Designing an antibody Fv against a HicA family toxin

The target is a bacterial type II toxin-antitoxin system HicA family toxin.

Target sequence: MGKVEKVLKKWGTKPTEVSRDEVVNILKRFGFEFDFKKGSHIVVRHTKLINQANFGALGEFTVPTKKGRTVKGFYLKEILVAISIVKGDE

Starting Fv, numbered sequentially along each chain: VH: EVQLVQSGAEVKKPGSSVKVSCKASGGSFLMSGYSWVRQAPGQGLEWMGGYSPVFGKINYAQKFQGRVTITADESTSTAYMELSSLRSEDTAVYYCARARFYLKKEYGVVKLIIDYWGQGTLVTVSS VL: DIQMTQSPSSLSASVGDRVTITCRASQSGVRVLNWYQQKPGKAPKLLIYDASNLQSGVPSRFSGSGSGTDFTLTISSLQPEDFATYYCQQSSTTPWTFGQGTKLEIK

Structure prediction before any mutation:
Amino acid sequence: MGKVEKVLKKWGTKPTEVSRDEVVNILKRFGFEFDFKKGSHIVVRHTKLINQANFGALGEFTVPTKKGRTVKGFYLKEILVAISIVKGDE
Amino acid sequence: EVQLVQSGAEVKKPGSSVKVSCKASGGSFLMSGYSWVRQAPGQGLEWMGGYSPVFGKINYAQKFQGRVTITADESTSTAYMELSSLRSEDTAVYYCARARFYLKKEYGVVKLIIDYWGQGTLVTVSS
Amino acid sequence: DIQMTQSPSSLSASVGDRVTITCRASQSGVRVLNWYQQKPGKAPKLLIYDASNLQSGVPSRFSGSGSGTDFTLTISSLQPEDFATYYCQQSSTTPWTFGQGTKLEIK
């Protein structure tokens, strides 16, 4: 089982929180773009999300972080859905 | 796009077992759910069970009383359904069905939406 | 278990007609309701997901609405290729359940 696959399965177990760097590193592997200028929130975009339900005309969503360091497990659900959309067109 | 190719038709005797395979391609096996749905001749659709590799959930419809086993081989992107103690009323077309993840935002939950179906496998149970 | 009951069980309509098929849940708790089309000898095909979202590649004459226990599939201008059986399906709780189907015949 590869490193990315292990991390995605870990996120599916609904951990309390994960590191922000882990989230960013995984999303980078799927070609997501980021905007860190909104304080503790990360704006995440991908062209395959454009006009998909929940991601709007810009194909984006926001990932709140705790003190810029961690992401609460609750927010991993939307990240997993976003990855599944991007990966589903392969 | 996503394609689901199932194993061929089978003729079985009552009391035996059948195992149907479903090879997935064109998507992410890991980031999908897989369900088995059957349709008896001239009848409607009946969900038998399903699972999701990422969420680790396997669910079976109680009607099948532990006769159904759903498994997968992630390395070959293949889902399996085995139905044991076959009876004549188990004669049906058995479909594998892929489900994508869908966020139901007002409830904060991920749901599965069946969006692709295999071609179906006819299983005939007769003496 | 949540039973899904469709109405009508069958209907005949002409090309160009507006067609409405309803689906009712036996109890509350249906948070995701989907609609499928099945032609004879073929696997079902997703039309509408989560009550009202049109699946990619499905013609815009198909639409869905409803919430709670009552859901509707509408075909705004019936075409000859719409001859099929239509199923609603709840994917909110296991076991997932389908309606008994509505057979649509084109006159």

Every structure and outcome here is a computer prediction, with nothing measured in a lab.

How does the starting design respond to VH G27L+P53T?

Result: The modelled interface deteriorates sharply. G27 in CDR-H1 grazes the target's K87, G88 and E90, and P53 in CDR-H2 grazes its K9, but the candidate has no reliable pose. Glycine and proline often set loop shape, so either loss could be responsible.

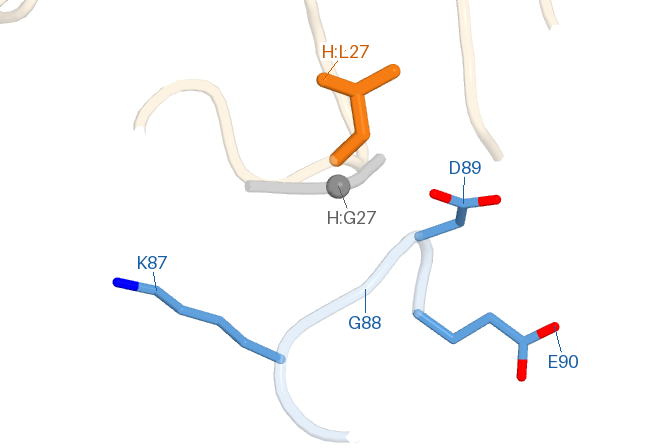
VH G27L near target K87, G88, D89 and E90, with the old side chain gray, the new one orange and target residues blue. Here and below, any dashes link polar atoms that lie close in one sampled model; a bond that most other predictions lack is treated as absent in the text.

What happens with VH F101V+G108S, both in CDR-H3?

Result: Computed binding drops steeply. Originally F101 rests on the target's V81 and S84, and the G108 backbone hydrogen-bonds to its K77. The candidate cannot be placed with confidence, and the two effects cannot be separated.

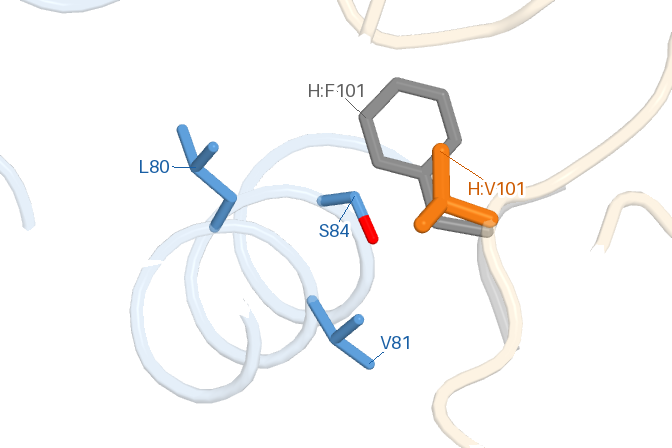
VH F101V, overlaid on the earlier pose, beside target L80, V81 and S84.

What does adding a hydroxyl through VH F55Y do?

Result: It ranks far worse. This CDR-H2 phenylalanine lies against the target's G12 and L80, while tyrosine yields no dependable pose. A polar tip may fit poorly on that snug, greasy surface.

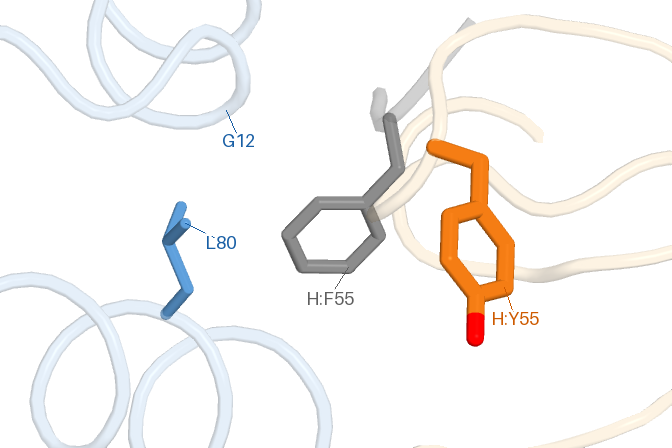
VH F55Y, overlaid on the earlier pose, beside target G12 and L80.

And shrinking the same residue with VH F55A?

Result: This is predicted to diminish binding greatly. Alanine probably cannot replace the ring's cover of target G12 and L80, and no convincing pose emerges.

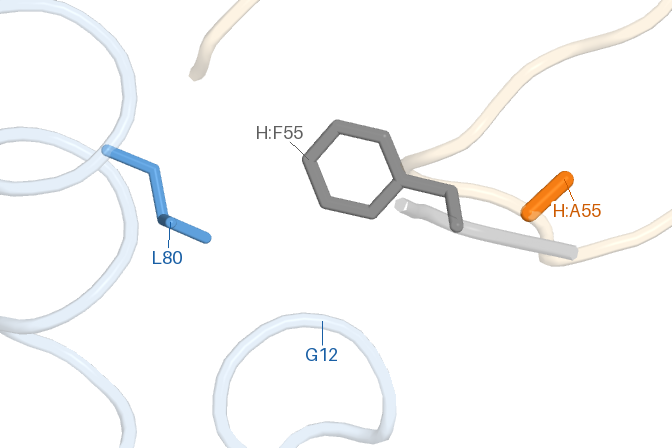
VH F55A, overlaid on the earlier pose, beside target G12 and L80.

How does VH F101L+V109S fare?

Result: The modelled interface improves, making this the working design. L101 keeps the ring's contacts with target V81 and S84 and adds L80, so flexible leucine may suit this helix better. Position 109 gives up a faint touch on target K77, and VH V54 now meets target L8. Neither edit can be credited alone.

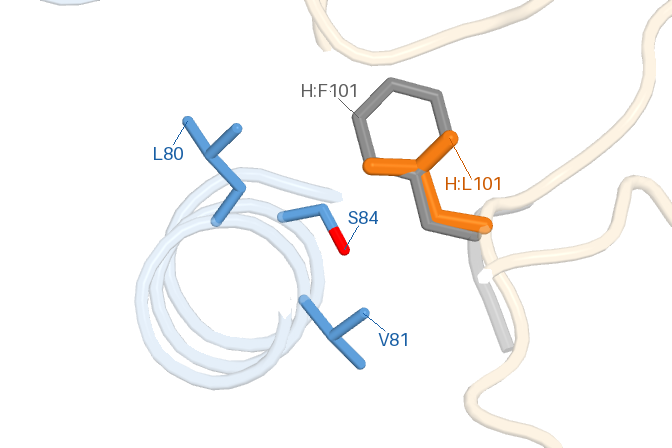
VH F101L with target L80, V81 and S84.

What follows from enlarging two side chains with VH L30W+V54L?

Result: The candidate underperforms in silico. W30 in CDR-H1 retains leucine's contacts with target E5, L8 and K9 and adds a hydrogen bond to E5. However, position 54 shifts from target L8 to K9, and VH F55 loses target L80. The combined bulk may displace CDR-H2.

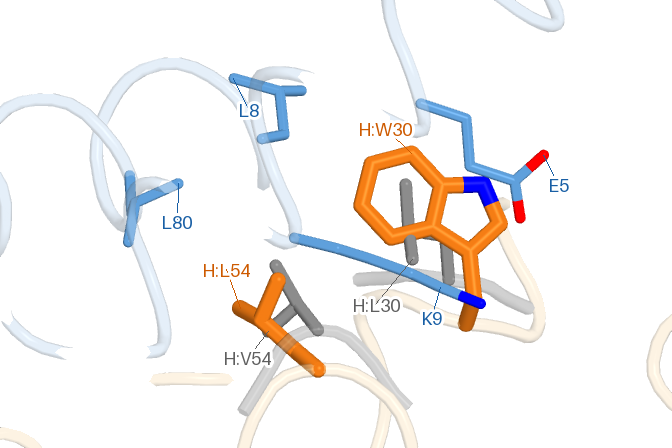
VH L30W+V54L with target E5, L8, K9 and L80.

Where does VH S28W+V110I land?

Result: Computed binding goes up, and both edits join the working design. S28 in CDR-H1 reaches only target K87, whereas tryptophan also covers L8, F30 and I83 and hydrogen-bonds to E5. I110 in CDR-H3 keeps valine's contacts with target K77 and V81. VH V2 and G26 engage the target's tail at D89 and E90, although VH D115 nears the like-charged D89, and VH M31, F55 and L101 shed some packing. Tryptophan filling a hydrophobic patch is a plausible explanation, but it is not isolated.

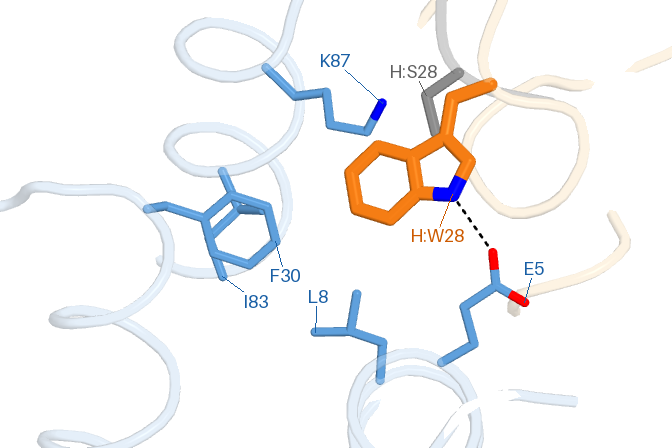
VH S28W with target E5, L8, F30, I83 and K87.

What is the effect of VH L30F?

Result: The ranking is essentially unchanged, and the edit is not kept. Phenylalanine covers target E5, L8 and K9 just as leucine does. VH L101 gains target S84, while the VH E74 salt bridge to target K9 and the VH E1 backbone bond to target E90 disappear.

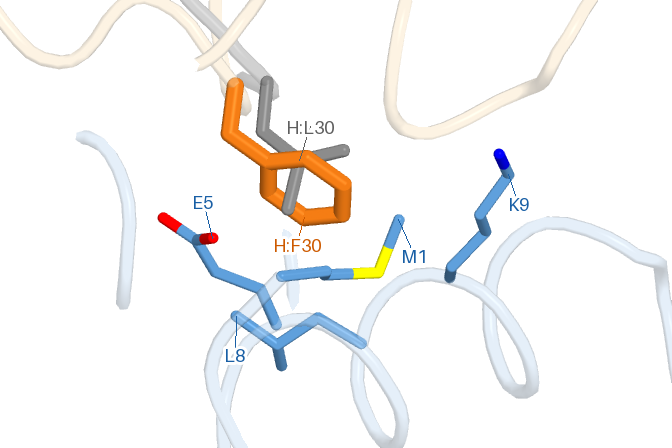
VH L30F with target M1, E5, L8 and K9.

What does reversing a CDR-H3 charge with VH K105D do?

Result: It is predicted to diminish binding. Lysine forms a salt bridge with target E78, and it both leans on N54 and hydrogen-bonds to its backbone. Short, negative aspartate only brushes N54. A new contact between VH Y107 and target F74 apparently cannot make up for the lost pairing.

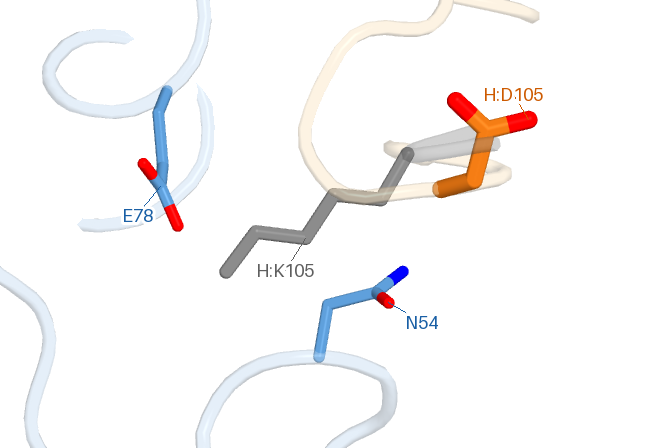
VH K105D with target N54 and E78.

How does VH V54Y compare?

Result: It ranks far worse. Valine only skims target L8, K9 and G12, while tyrosine presses on G12 and L80 and hydrogen-bonds to the L8 and G12 backbone. VL Y49 also reaches target A53. Yet VH L30 loses target L8, and VH V2 and G26 release the tail, suggesting that the ring forces the Fv to shift.

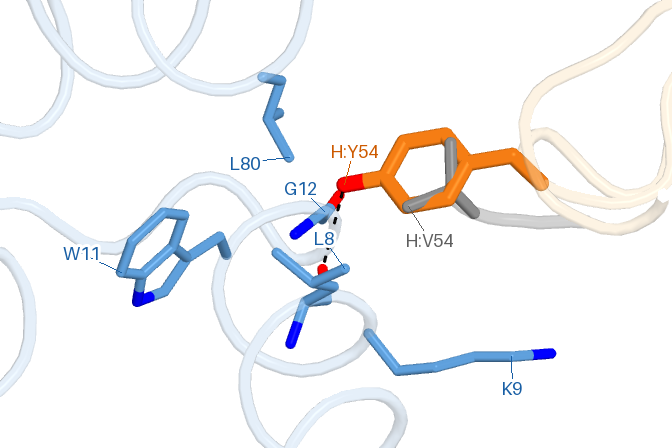
VH V54Y with target L8, K9, W11, G12 and L80.

What comes of VH L30G+F55Y?

Result: Computed binding goes down. Glycine swaps leucine's packing on target E5, L8 and K9 for a backbone hydrogen bond to K9, and residue 55 moves from target G12 to T13. VH E74 loses its salt bridge and approaches the like-charged target E5, and the V2 and G26 tail contacts vanish. Either edit could contribute.

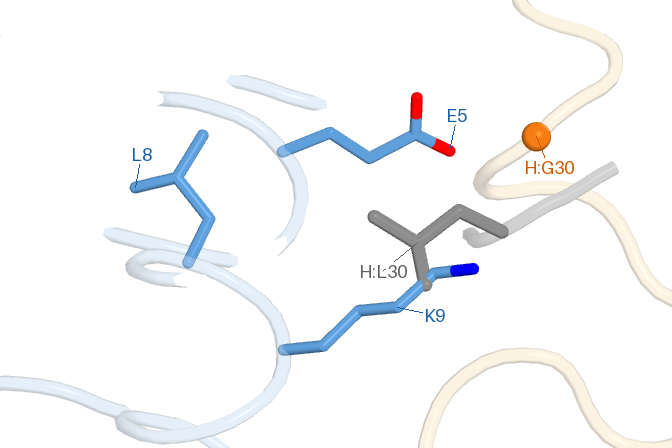
VH L30G with target E5, L8 and K9.

What about VH L30Y+L103I?

Result: The modelled interface deteriorates severely. In the working design, L30 covers target E5, L8 and K9, while L103 in CDR-H3 sits on E78 and V81 and bonds through its backbone to N54. The candidate lacks a trustworthy pose, so contacts cannot explain the drop.

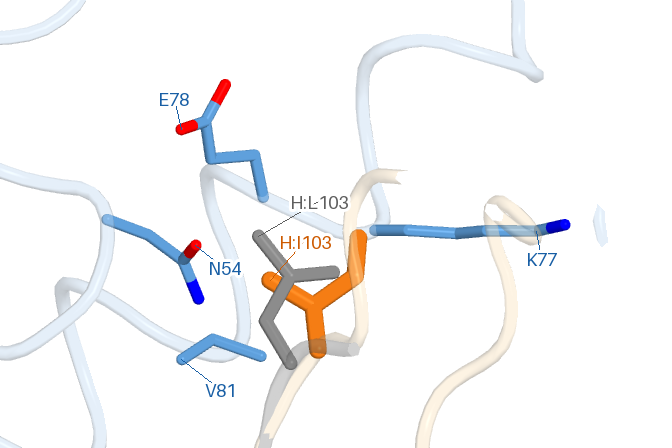
VH L103I with target N54, K77, E78 and V81.

How does VH F55Y+L101F perform?

Result: It underperforms badly in silico. Beforehand, F55 rests on target G12 and L101 lightly touches L80, V81 and S84; afterwards there is no credible pose. F55Y does similar harm alone and is the likelier cause.

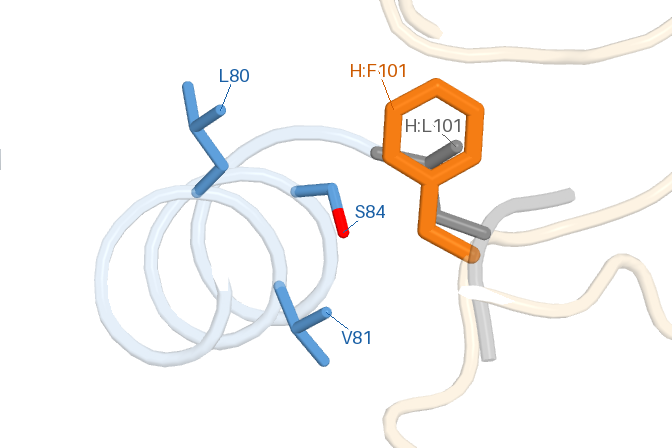
VH L101F with target L80, V81 and S84.

What does VH V54L do by itself?

Result: It is predicted to boost binding and enters the working design. Valine's glancing contacts become real packing on target G12 and L80, with no losses elsewhere. Leucine seems long enough to fill the gap without tyrosine's bulk. This casts suspicion on L30W in the earlier pairing, though the background has since changed.

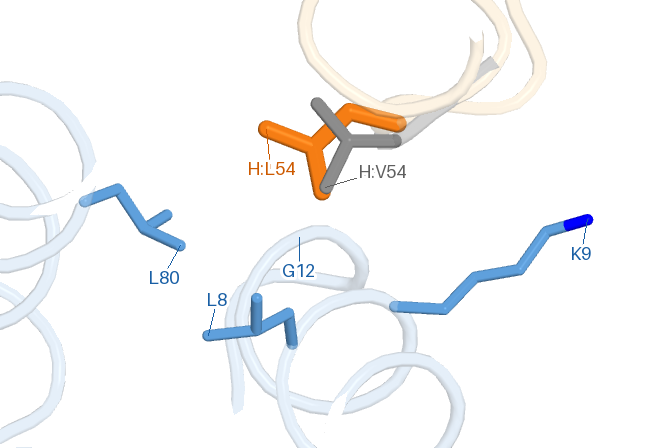
VH V54L with target L8, K9, G12 and L80.

What happens with VH L101M+L112F?

Result: Computed binding holds about level, and neither edit is adopted. Methionine settles more firmly than leucine on target L80 and V81, to no evident benefit. Position 112 in CDR-H3 has no consistent target contact with either side chain.

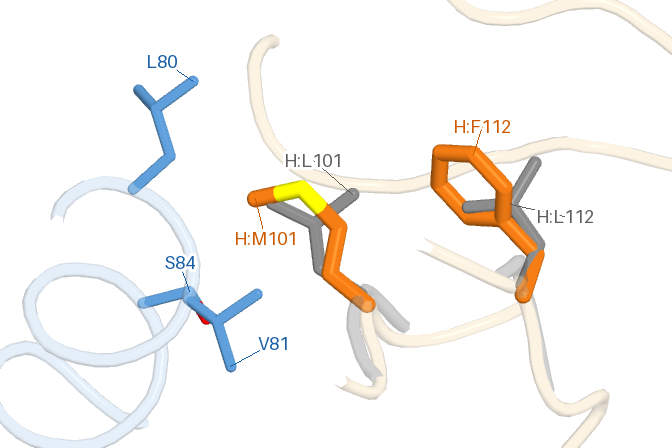
VH L101M+L112F with target L80, V81 and S84.

How does VH W28S+L101H rank?

Result: It ranks far worse. Serine retains only target K87, giving up tryptophan's hydrogen bond to E5 and its cover of L8, F30 and I83. Histidine, much like leucine, merely grazes target V81 and S84. VH M31 and F55 regain some packing, but VH V2, G26 and L54 lose contacts. This fits an anchoring role for W28, although the more polar H101 may also cost something.

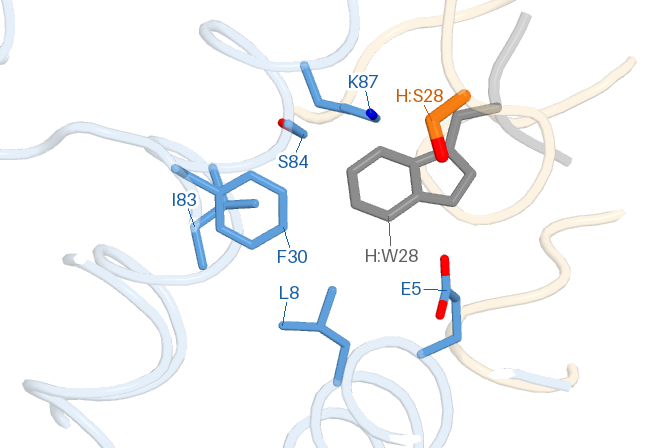
VH W28S with target E5, L8, F30, I83, S84 and K87.

What is the outcome of VH G26L+L103I?

Result: The modelled interface is about as good as before, so the working design stands. Position 26 in CDR-H1 loses its backbone bond to target E90, as does VH E1, while VH G27 gains one to D89. I103 keeps leucine's contacts and adds the target's F55 and K77. Its tolerance here points to L30Y in the earlier pairing, without proving it.

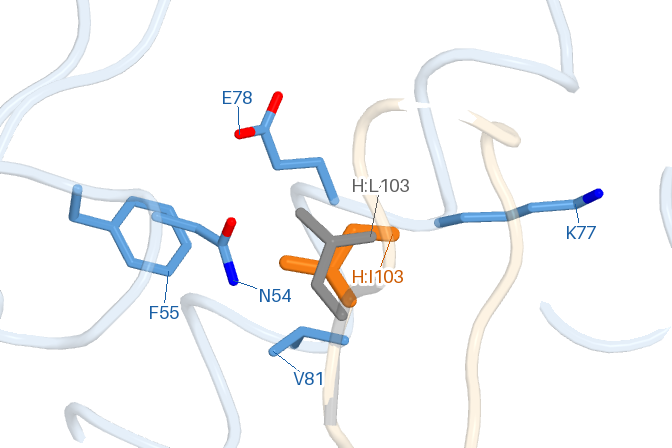
VH L103I with target N54, F55, K77, E78 and V81.

What does VH L54Y+G108K do?

Result: Computed binding falls a long way. Tyrosine keeps leucine's contacts with target G12 and L80, adds L8, and bonds to the L8 and G12 backbone. K108 preserves the backbone bond to target K77 and reaches F74. However, VH F55 loses target G12, and VH V2 and G26 again release the tail. The resemblance to V54Y implicates tyrosine, without clearing lysine.

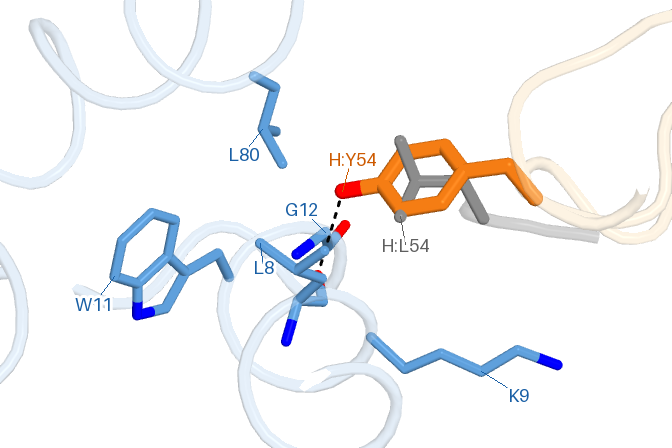
VH L54Y with target L8, K9, W11, G12 and L80.

The best design carries VH S28W+V54L+F101L+V109S+V110I. It ranks far better than the start, and its interface is predicted with confidence.

Final sequence: VH: EVQLVQSGAEVKKPGSSVKVSCKASGGWFLMSGYSWVRQAPGQGLEWMGGYSPLFGKINYAQKFQGRVTITADESTSTAYMELSSLRSEDTAVYYCARARLYLKKEYGSIKLIIDYWGQGTLVTVSS VL: DIQMTQSPSSLSASVGDRVTITCRASQSGVRVLNWYQQKPGKAPKLLIYDASNLQSGVPSRFSGSGSGTDFTLTISSLQPEDFATYYCQQSSTTPWTFGQGTKLEIK

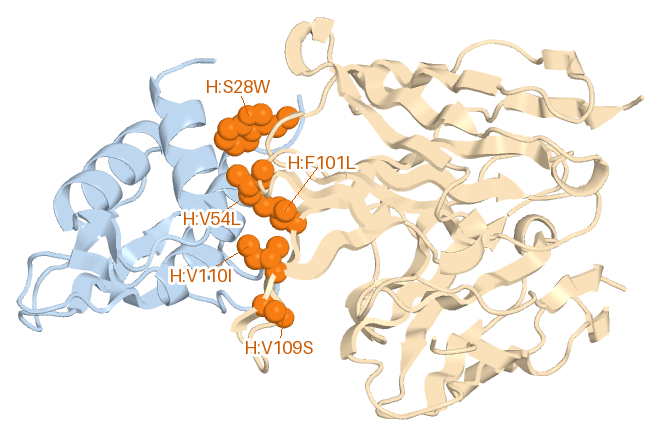
The final complex, with the target pale blue, the binder pale orange and side chains that differ from the start as orange spheres.

The predictions favor a VH-led interface with well-fitted hydrophobic side chains on the target's helices. They favor tryptophan at VH 28, spanning target L8, F30, I83 and K87 while bonding to E5, and leucine at VH 54 and phenylalanine at VH 55 over target G12. VH 30 accepts leucine or phenylalanine. Along target K77 to V81, aliphatic residues suit VH 101, 103 and 110, and the backbones of VH 103 and 108 bond to target N54 and K77.

Around this core, the models favor a positive VH K105 facing target E78. The final design also pairs VH E74 with target K9 and VH R98 with target D89, and VH E1 and G26 make backbone bonds to target E90.

The predictions argue against tyrosine at VH 54 or 55, alanine at VH 55 and aspartate at VH 105. Glycine, tryptophan or tyrosine at VH 30 and replacements of VH G108 are also suspect, though seen only in combination. An extra hydrogen bond is not favored when it comes at the expense of neighboring contacts.